# Fitting a nanobody to the strands of Cas2

How does a protein grip a surface where oily and charged side chains lie close together? Nonpolar groups favor snug burial, while charges pay for leaving water unless they find a partner. That is the problem posed by this site, made largely of β-strands, on the bacterial CRISPR-associated endoribonuclease Cas2.

The target sequence: MILVSYDISNDKVRTKFAKFLSKFGFRLQYSVFEIHNSEAVLSNIENEIQNVYMKAFTEEDSVIIFNLSATCKKTCYGYAKNEETDVFVIT

The starting nanobody (VHH): QVQLQESGGGLVQAGGSLRLSCAASGSIARARLITWYRQAPGKQREWVATMLRGGLIFYASSVEGRFTLSRDNAKNTVYLQMNSLKPEDTAVYYCNLLYKLRDYWGQGTQVTVSS

The two are predicted to dock like this:
């Protein structure tokens, strides 16, 4: 099972991203989708995030892709505010 | 920085119960993911359960129906209630938070289930 969890502040960008994800899976809850477990689907989604959606992200915005398997692999796109550390993380 | 400390492990007979706790030094209310893993000697670390920030919870098929993941935001504590324990549940259990795109890990707590 592949899940996509997003935190996108702009309403128009968030709506567009949700419509995009709907092509490859279905919503489980607010800002969480289940995606078809396919390398081709995952590659398409990651390319679209990097090439289209990240350009519209603010410092509050991120996407996490994780595979609920024996190892639970995670891939993070976007930014985090450094409210509890001295280090800024940009991915 | 968030620091995590697991507790509640121990020796229990098969069919018994344990509740694991994971105390956080920072707020868990904003964590994107709260996850328990386990690792038996000589084996790869195994995913057990995950709670998303919306409250949706997923369990590994090997523990579904026996384990319950929960949290108390006021105490900054995550719980794993383990019922109907089996010898194959014997492992070190690790708490993990994904917060601001960073993984935070505890040191682990040993659970041993005797037959």
């Amino acid at each position: 099972m592949i899940l996509v969890s997003y935190d996108i502040s702009n309403d128009k960008v968030r709506t567009k991203f949700a419509k995009f994800l709907s092509k490859f899976g279905f919503r489980l809850q607010y800002s969480v989708f289940e995606i078809h477990n396919s390398e081709a689907v995952l590659s398409n989604i990651e390319n679209e995030i990097q090439n289209v959606y990240m350009k519209a992200f603010t410092e509050e915005d991120s996407v996490i892709i994780f595979n609920l398997s024996a190892t639970c692999k995670k891939t993070c796109y976007g930014y985090a505010k450094n409210e509890e550390t001295d280090v800024f993380v940009i991915t | 920085q968030v620091q995590l400390q697991e507790s509640g492990g121990g020796l229990v007979q098969a069919g018994g119960s344990l509740r694991l706790s994971c105390a956080a030094s920072g707020s868990i209310a904003r964590a994107r993911l709260i996850t328990w893993y386990r690792q038996a000697p000589g084996k790869q670390r195994e995913w057990v359960a995950t709670m998303l920030r919306g409250g949706l919870i997923f369990y590994a098929s090997s523990v579904e129906g026996r384990f319950t993941l929960s949290r108390d935001n006021a105490k900054n504590t995550v719980y794993l209630q383990m019922n109907s324990l089996k010898p194959e549940d014997t492992a070190v259990y690790y708490c993990n938070l994904l917060y601001k795109l960073r993984d935070y890990w505890g040191q682990g707590t040993q659970v041993t289930v005797s037959s």

Every structure and binding effect here comes from computation, with nothing measured at the bench. Residues are numbered sequentially along each chain, not by an antibody scheme. Each mutant is made from the current lead and compared with it, and all substitutions are in the nanobody.

## L52I

Q: L52 in CDR2 rests against target V32. What happens with its isomer, isoleucine?

A: Predicted binding is reduced, and no reliable pose emerges. Branching nearer the backbone may fit this spot poorly. The starting design remains the lead.

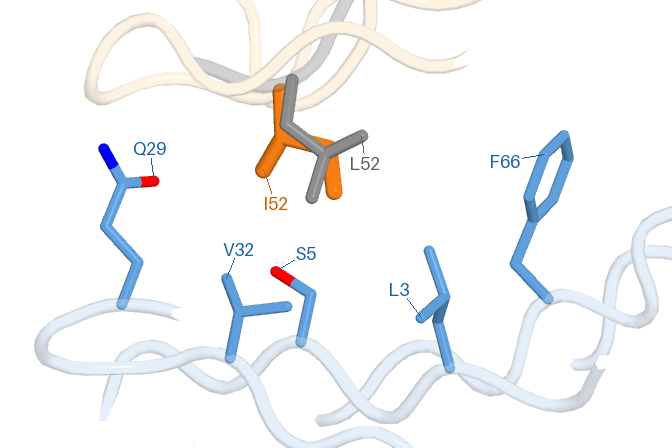
L52I near target L3, S5, Q29, V32 and F66, with the old side chain gray, the new one orange and target residues blue. Here and below, any dashes link polar atoms that lie close in one sampled model; the discussion ignores those that don't recur across predictions.

## G54D/Y104Q

Q: G54 in CDR2 grazes target Q29, while Y104 in CDR3 has no regular partner. Can both change?

A: Predicted binding is greatly reduced, leaving no dependable pose. The turn may need glycine's flexibility, though either substitution could be responsible.

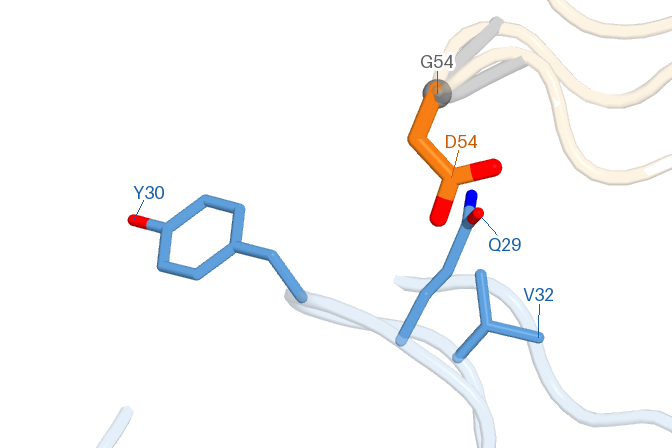
G54D laid onto the lead's pose, near target Q29, Y30 and V32.

## L101D

Q: L101 in CDR3 nestles among target S62, I64, C76, Y79 and A80. How does aspartate fare?

A: Predicted binding is sharply reduced, and the complex cannot be placed with confidence. A carboxylate probably pays heavily for entering this largely nonpolar niche.

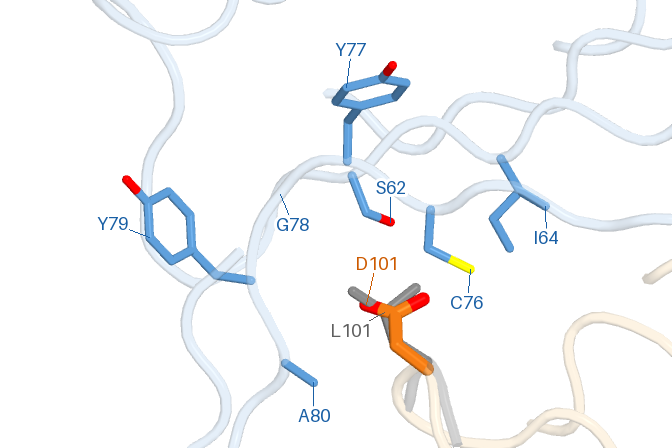
L101D laid onto the lead's pose, near target S62, I64 and C76 through A80.

## T50F/F58L

Q: In CDR2, T50 only brushes target L68 and C72, while F58 covers target M1, L3, L28 and L68. What if the aromatic ring changes places?

A: Predicted binding is improved, and this mutant becomes the current lead. F50 lies against target L3, F66, L68 and C72, while L58 keeps only light contacts. Framework W47 gains a hydrogen bond to the target S69 backbone, although N96 loses its bond to target K74. The ring may cover the hydrophobic patch better from position 50, but the substitutions are not separated.

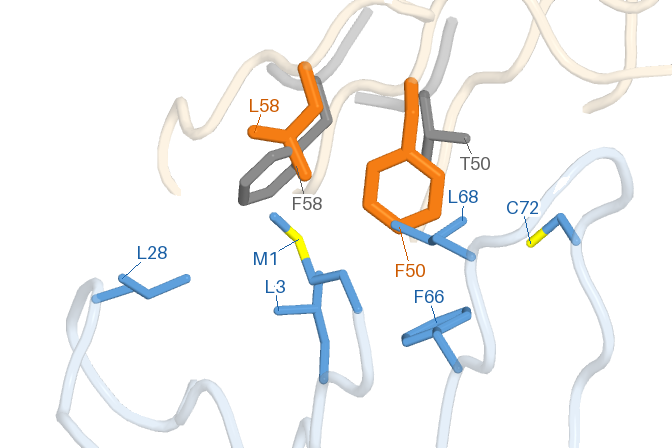
T50F/F58L beside target M1, L3, L28, F66, L68 and C72.

## G55T/L98P

Q: G55 in CDR2 skims target Q29, and L98 in CDR3 now leans on target K74. What do threonine and proline do?

A: Predicted binding is greatly reduced, with no trustworthy pose. Both restrict the backbone, so either could distort its loop.

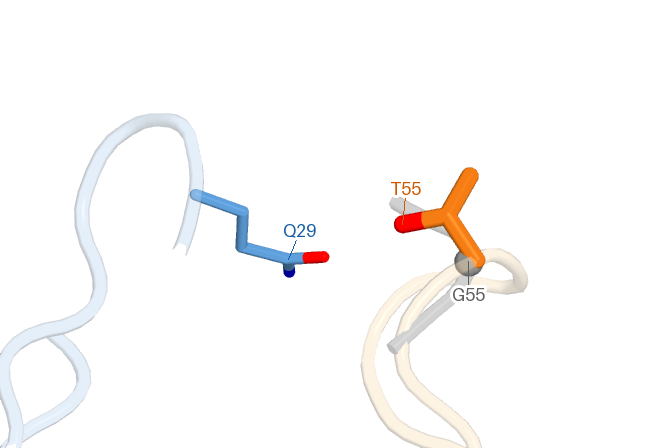
G55T laid onto the lead's pose, near target Q29.

## F50T/L101I

Q: F50 covers target L3, F66, L68 and C72, and L101 meets target S62, I64, C76 and A80. What follows from two β-branched replacements?

A: The pair reduces predicted binding. The pose shifts, T50 keeps only target F66, and I101 has no lasting contact. L58 picks up some packing, apparently too little to compensate.

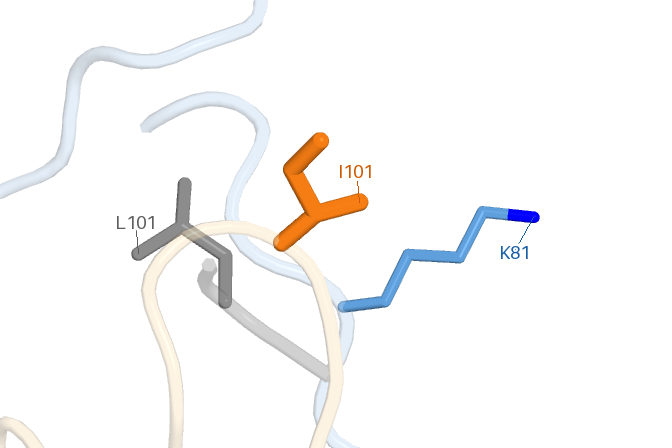
L101I near target K81, with the old binder laid onto the new pose.

## L56I/L58M

Q: In CDR2, L56 sits on target L28 and Q29, with a backbone hydrogen bond to Q29, and L58 lightly meets target M1, L3 and L68. Do other nonpolar shapes suit them?

A: Predicted binding is reduced. I56 additionally reaches target V32, and M58 settles on target M1 and L68. However, framework Y37 and W47 lose target C72 and T71, respectively, which may outweigh those local gains.

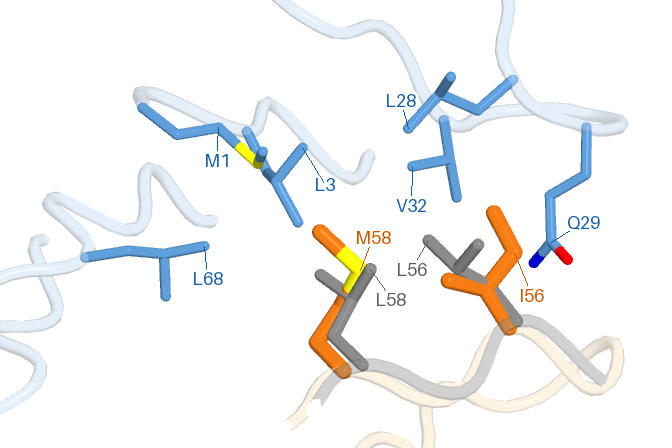
L56I/L58M beside target M1, L3, L28, Q29, V32 and L68.

## N96D/R102L

Q: In CDR3, N96 just reaches target K74, and R102 has no consistent contact. Does a more negative loop matter?

A: Predicted binding is essentially unchanged, so the lead stays. D96 forms no steady salt bridge, and L102 merely grazes target E83. Both positions seem peripheral.

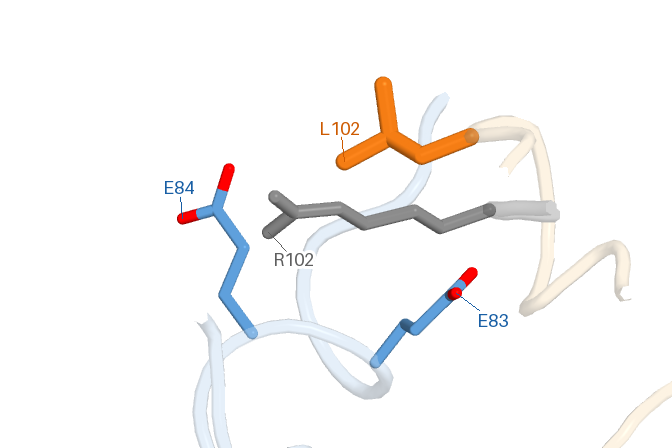
R102L near target E83 and E84.

## R32V

Q: R32 in CDR1 hydrogen-bonds to target S5, including its backbone, and S62, and lies against target I64. Can valine stand in?

A: Predicted binding is strongly reduced, and no convincing pose remains. Valine offers neither arginine's reach nor its side-chain hydrogen-bond donors, which likely explains the loss.

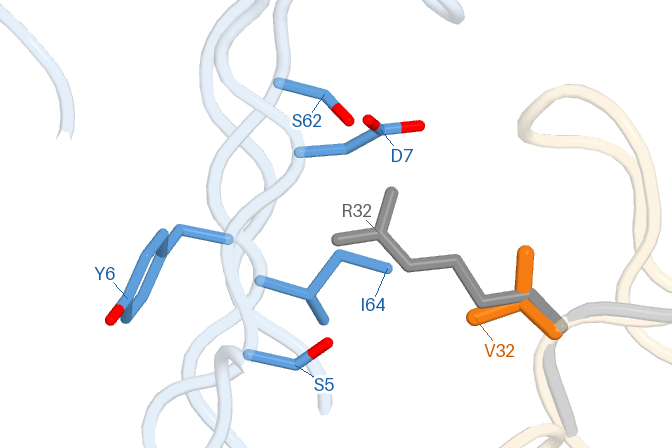
R32V laid onto the lead's pose, near target S5, Y6, D7, S62 and I64.

## L33Q/L101F

Q: L33 in CDR1 touches target F66, and L101 occupies the niche by target I64 and C76. What if one turns polar and the other aromatic?

A: The result is greatly reduced predicted binding, without a settled pose. Glutamine may suit the target's ring poorly, phenylalanine may crowd the niche, or both.

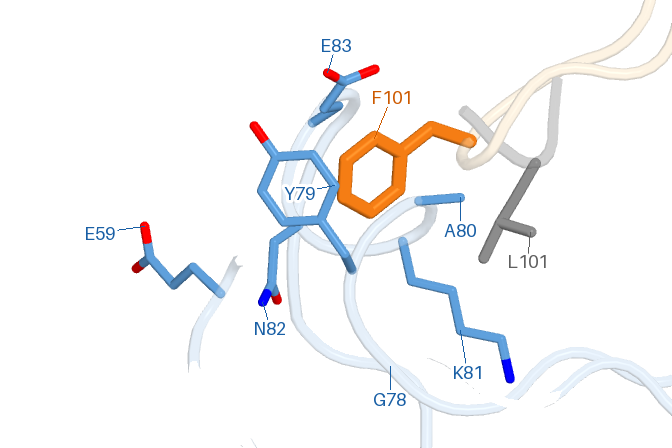
L101F laid onto the lead's pose, near target E59 and G78 through E83.

## L101E

Q: L101 contacts target S62, I64, C76 and A80. How does glutamate, longer than aspartate, behave here?

A: Predicted binding is reduced. The pose shifts, leaving E101 outside the niche and faintly touching target T85 and D86, while W47 loses its backbone hydrogen bond to target A70. As with aspartate, the niche appears to disfavor negative charge.

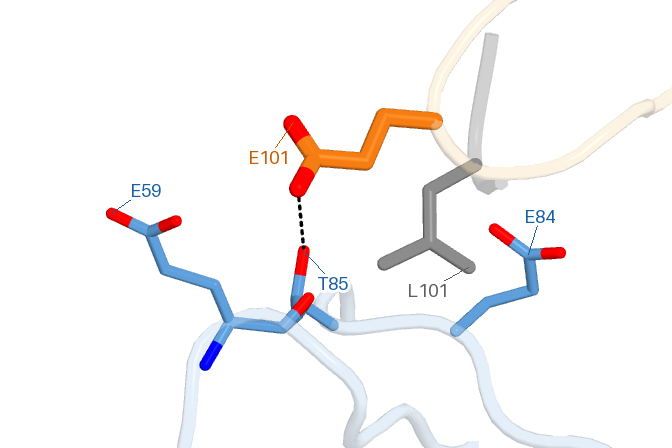
L101E near target E59, E84 and T85, with the old binder laid onto the new pose.

## F50T/K100G

Q: F50 spans target L3, F66, L68 and C72, while K100 in CDR3 scarcely meets target A80. Can both shrink?

A: Predicted binding is sharply reduced, and the pose becomes uncertain. Removing the ring probably uncovers the patch, and glycine may also loosen CDR3.

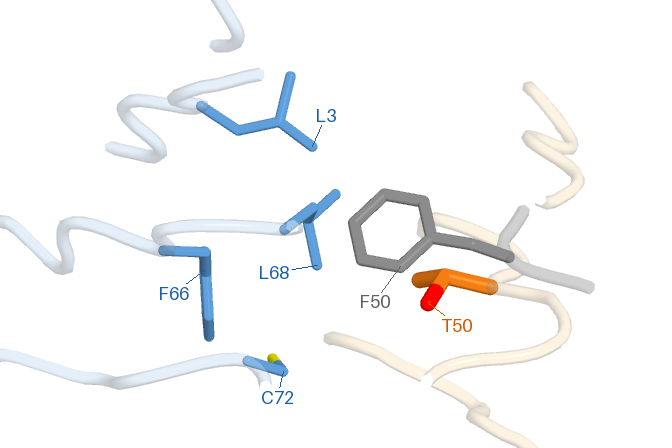
F50T beside target L3, F66, L68 and C72.

## N96D/L98F

Q: N96 brushes target K74, and L98 packs against it. What comes of aspartate alongside an aromatic ring?

A: Together they reduce predicted binding. D96 again finds no stable partner. F98 touches target I64 and K74, but L101 loses target I64 and W47 loses target C72. Since N96D was tolerated alongside R102L, the rigid ring is the likelier cause, perhaps by displacing its neighbors.

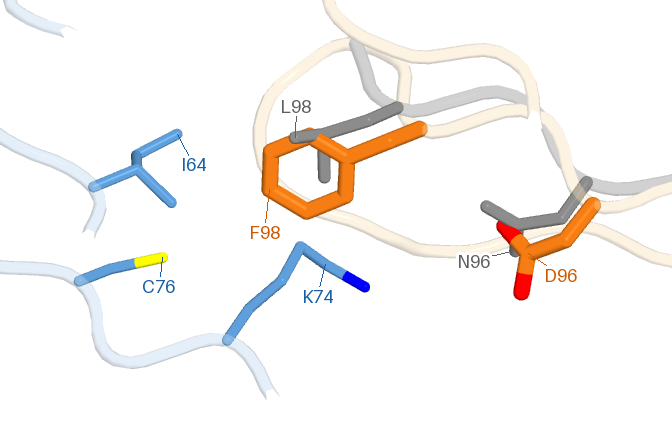
N96D/L98F beside target I64, K74 and C76.

## L56Y/D103E

Q: L56 lies on target L28 and Q29, and D103 in CDR3 forms a salt bridge with target K74. What if both grow?

A: Predicted binding is improved, giving a new lead that also retains T50F/F58L. Y56 keeps the backbone hydrogen bond to target Q29 and extends to V32, while E103 preserves the salt bridge. Target K74 gains packing from L33 and a hydrogen bond from Y37, though a few contacts elsewhere lapse.

I56 also reached target V32, so that contact alone is an unlikely explanation. Tyrosine's broad face or the better-surrounded lysine could be responsible.

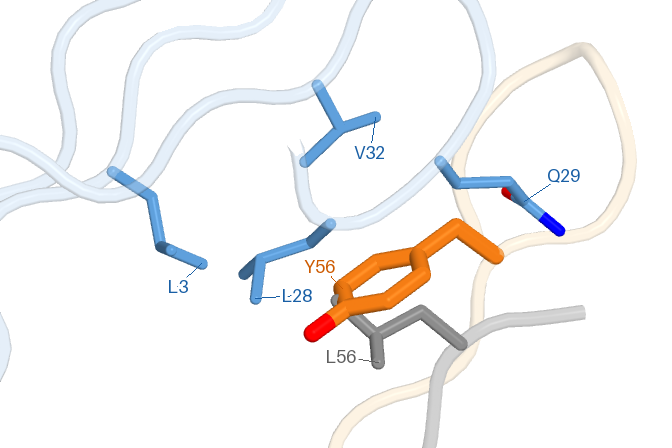
L56Y beside target L3, L28, Q29 and V32.

## R53H/G54N

Q: In CDR2, R53 forms a salt bridge with target D7, and G54 skims target Q29. Can histidine and asparagine serve?

A: Predicted binding is greatly reduced, and no credible pose is found. Shorter and mostly neutral, histidine probably cannot maintain the bridge, though losing glycine may also contribute.

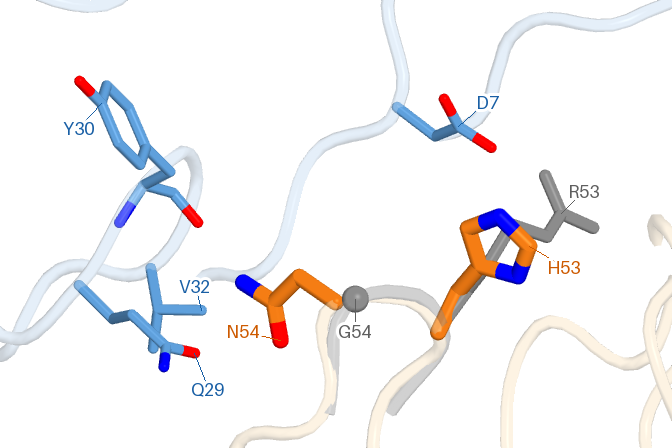
R53H/G54N laid onto the lead's pose, near target D7, Q29, Y30 and V32.

## L98M

Q: In the current lead, L98 makes only glancing contact with target I64 and C76. How does unbranched methionine compare?

A: This substitution improves predicted binding and is carried forward. M98 lies along target K74, W47 regains target T71, and L101 trades target Y79 for C76. Phenylalanine also touched K74, so the advantage may be a flexible chain that accommodates its neighbors.

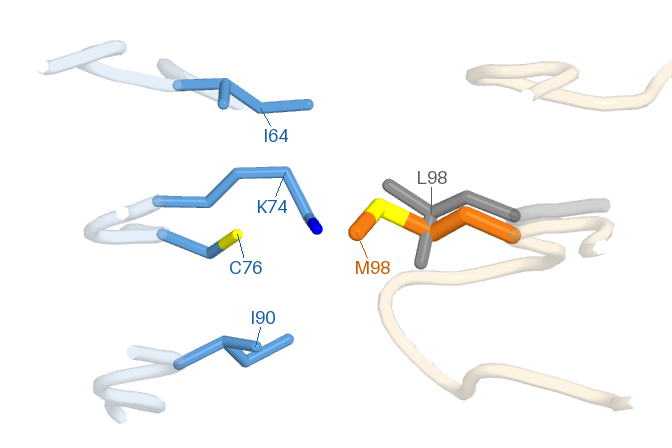
L98M beside target I64, K74, C76 and I90.

## R32D

Q: R32 hydrogen-bonds to target S5 and S62 and rests against target D7 and I64. What does reversing its charge do?

A: Predicted binding is strongly reduced. D32 loses the hydrogen bonds and just brushes target I64, while K100 loses the salt bridge it has in the lead with target E60. Like valine, aspartate seems unable to replace a long donor, and target D7 may repel it too.

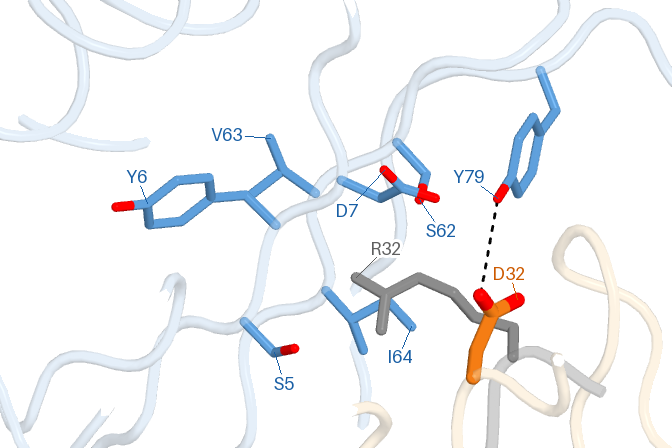
R32D beside target S5, D7, S62, I64 and Y79.

## F50T/Y56L

Q: F50 covers target F66 and L68, and Y56 covers target L28, Q29 and V32. What if both revert?

A: Predicted binding is greatly reduced. T50 has no steady contact, L56 keeps only its backbone hydrogen bond to target Q29, and W47 loses its bonds to target S69 and A70. The rings plausibly help seat the whole nanobody, although their separate shares are unknown.

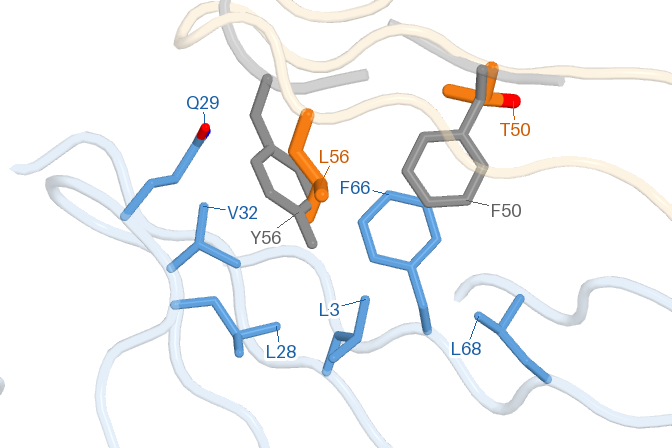
F50T/Y56L beside target L3, L28, Q29, V32, F66 and L68.

## What the predictions favor

The best design carries T50F/L56Y/F58L/L98M/D103E. Its predicted binding is greatly improved over the start, and its interface is modelled with confidence.

Its sequence: QVQLQESGGGLVQAGGSLRLSCAASGSIARARLITWYRQAPGKQREWVAFMLRGGYILYASSVEGRFTLSRDNAKNTVYLQMNSLKPEDTAVYYCNLMYKLREYWGQGTQVTVSS

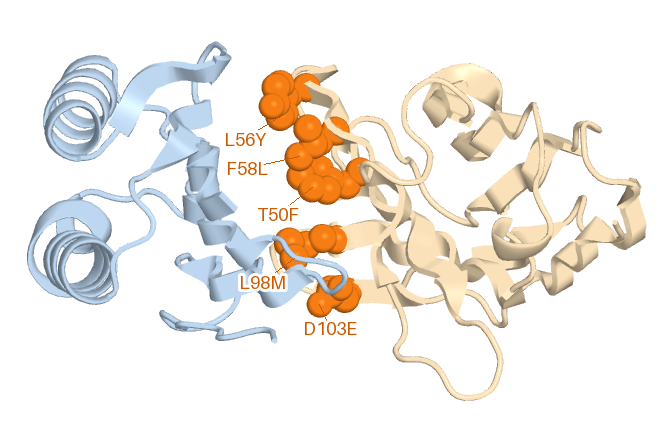
The final complex, with the target pale blue, the binder pale orange and side chains that differ from the start as orange spheres.

The predictions favor nonpolar coverage of the target's strands. Nanobody L33, F50 and L52 gather around target F66, framework W47 covers target L68, T71 and C72, and Y56 spans target L28, Q29 and V32. The aromatics at 50 and 56 look useful, though neither was tested alone. Leucine suits position 101, by target S62, C76, G78 and F88.

Polar groups need well-placed partners. The clearest case is nanobody R32, a long donor reaching target S5 and S62. R53 pairs with target D7 and K100 with target E60, while target K74 receives a charge from E103, a hydrogen bond from Y37 and flexible packing from M98.

In the binder, the predictions argue against valine or aspartate at 32, acids at 101 and isoleucine at 52. More tentatively, because the evidence comes from paired substitutions, avoid shrinking F50, putting proline or phenylalanine at 98, or replacing R53, G54 or G55.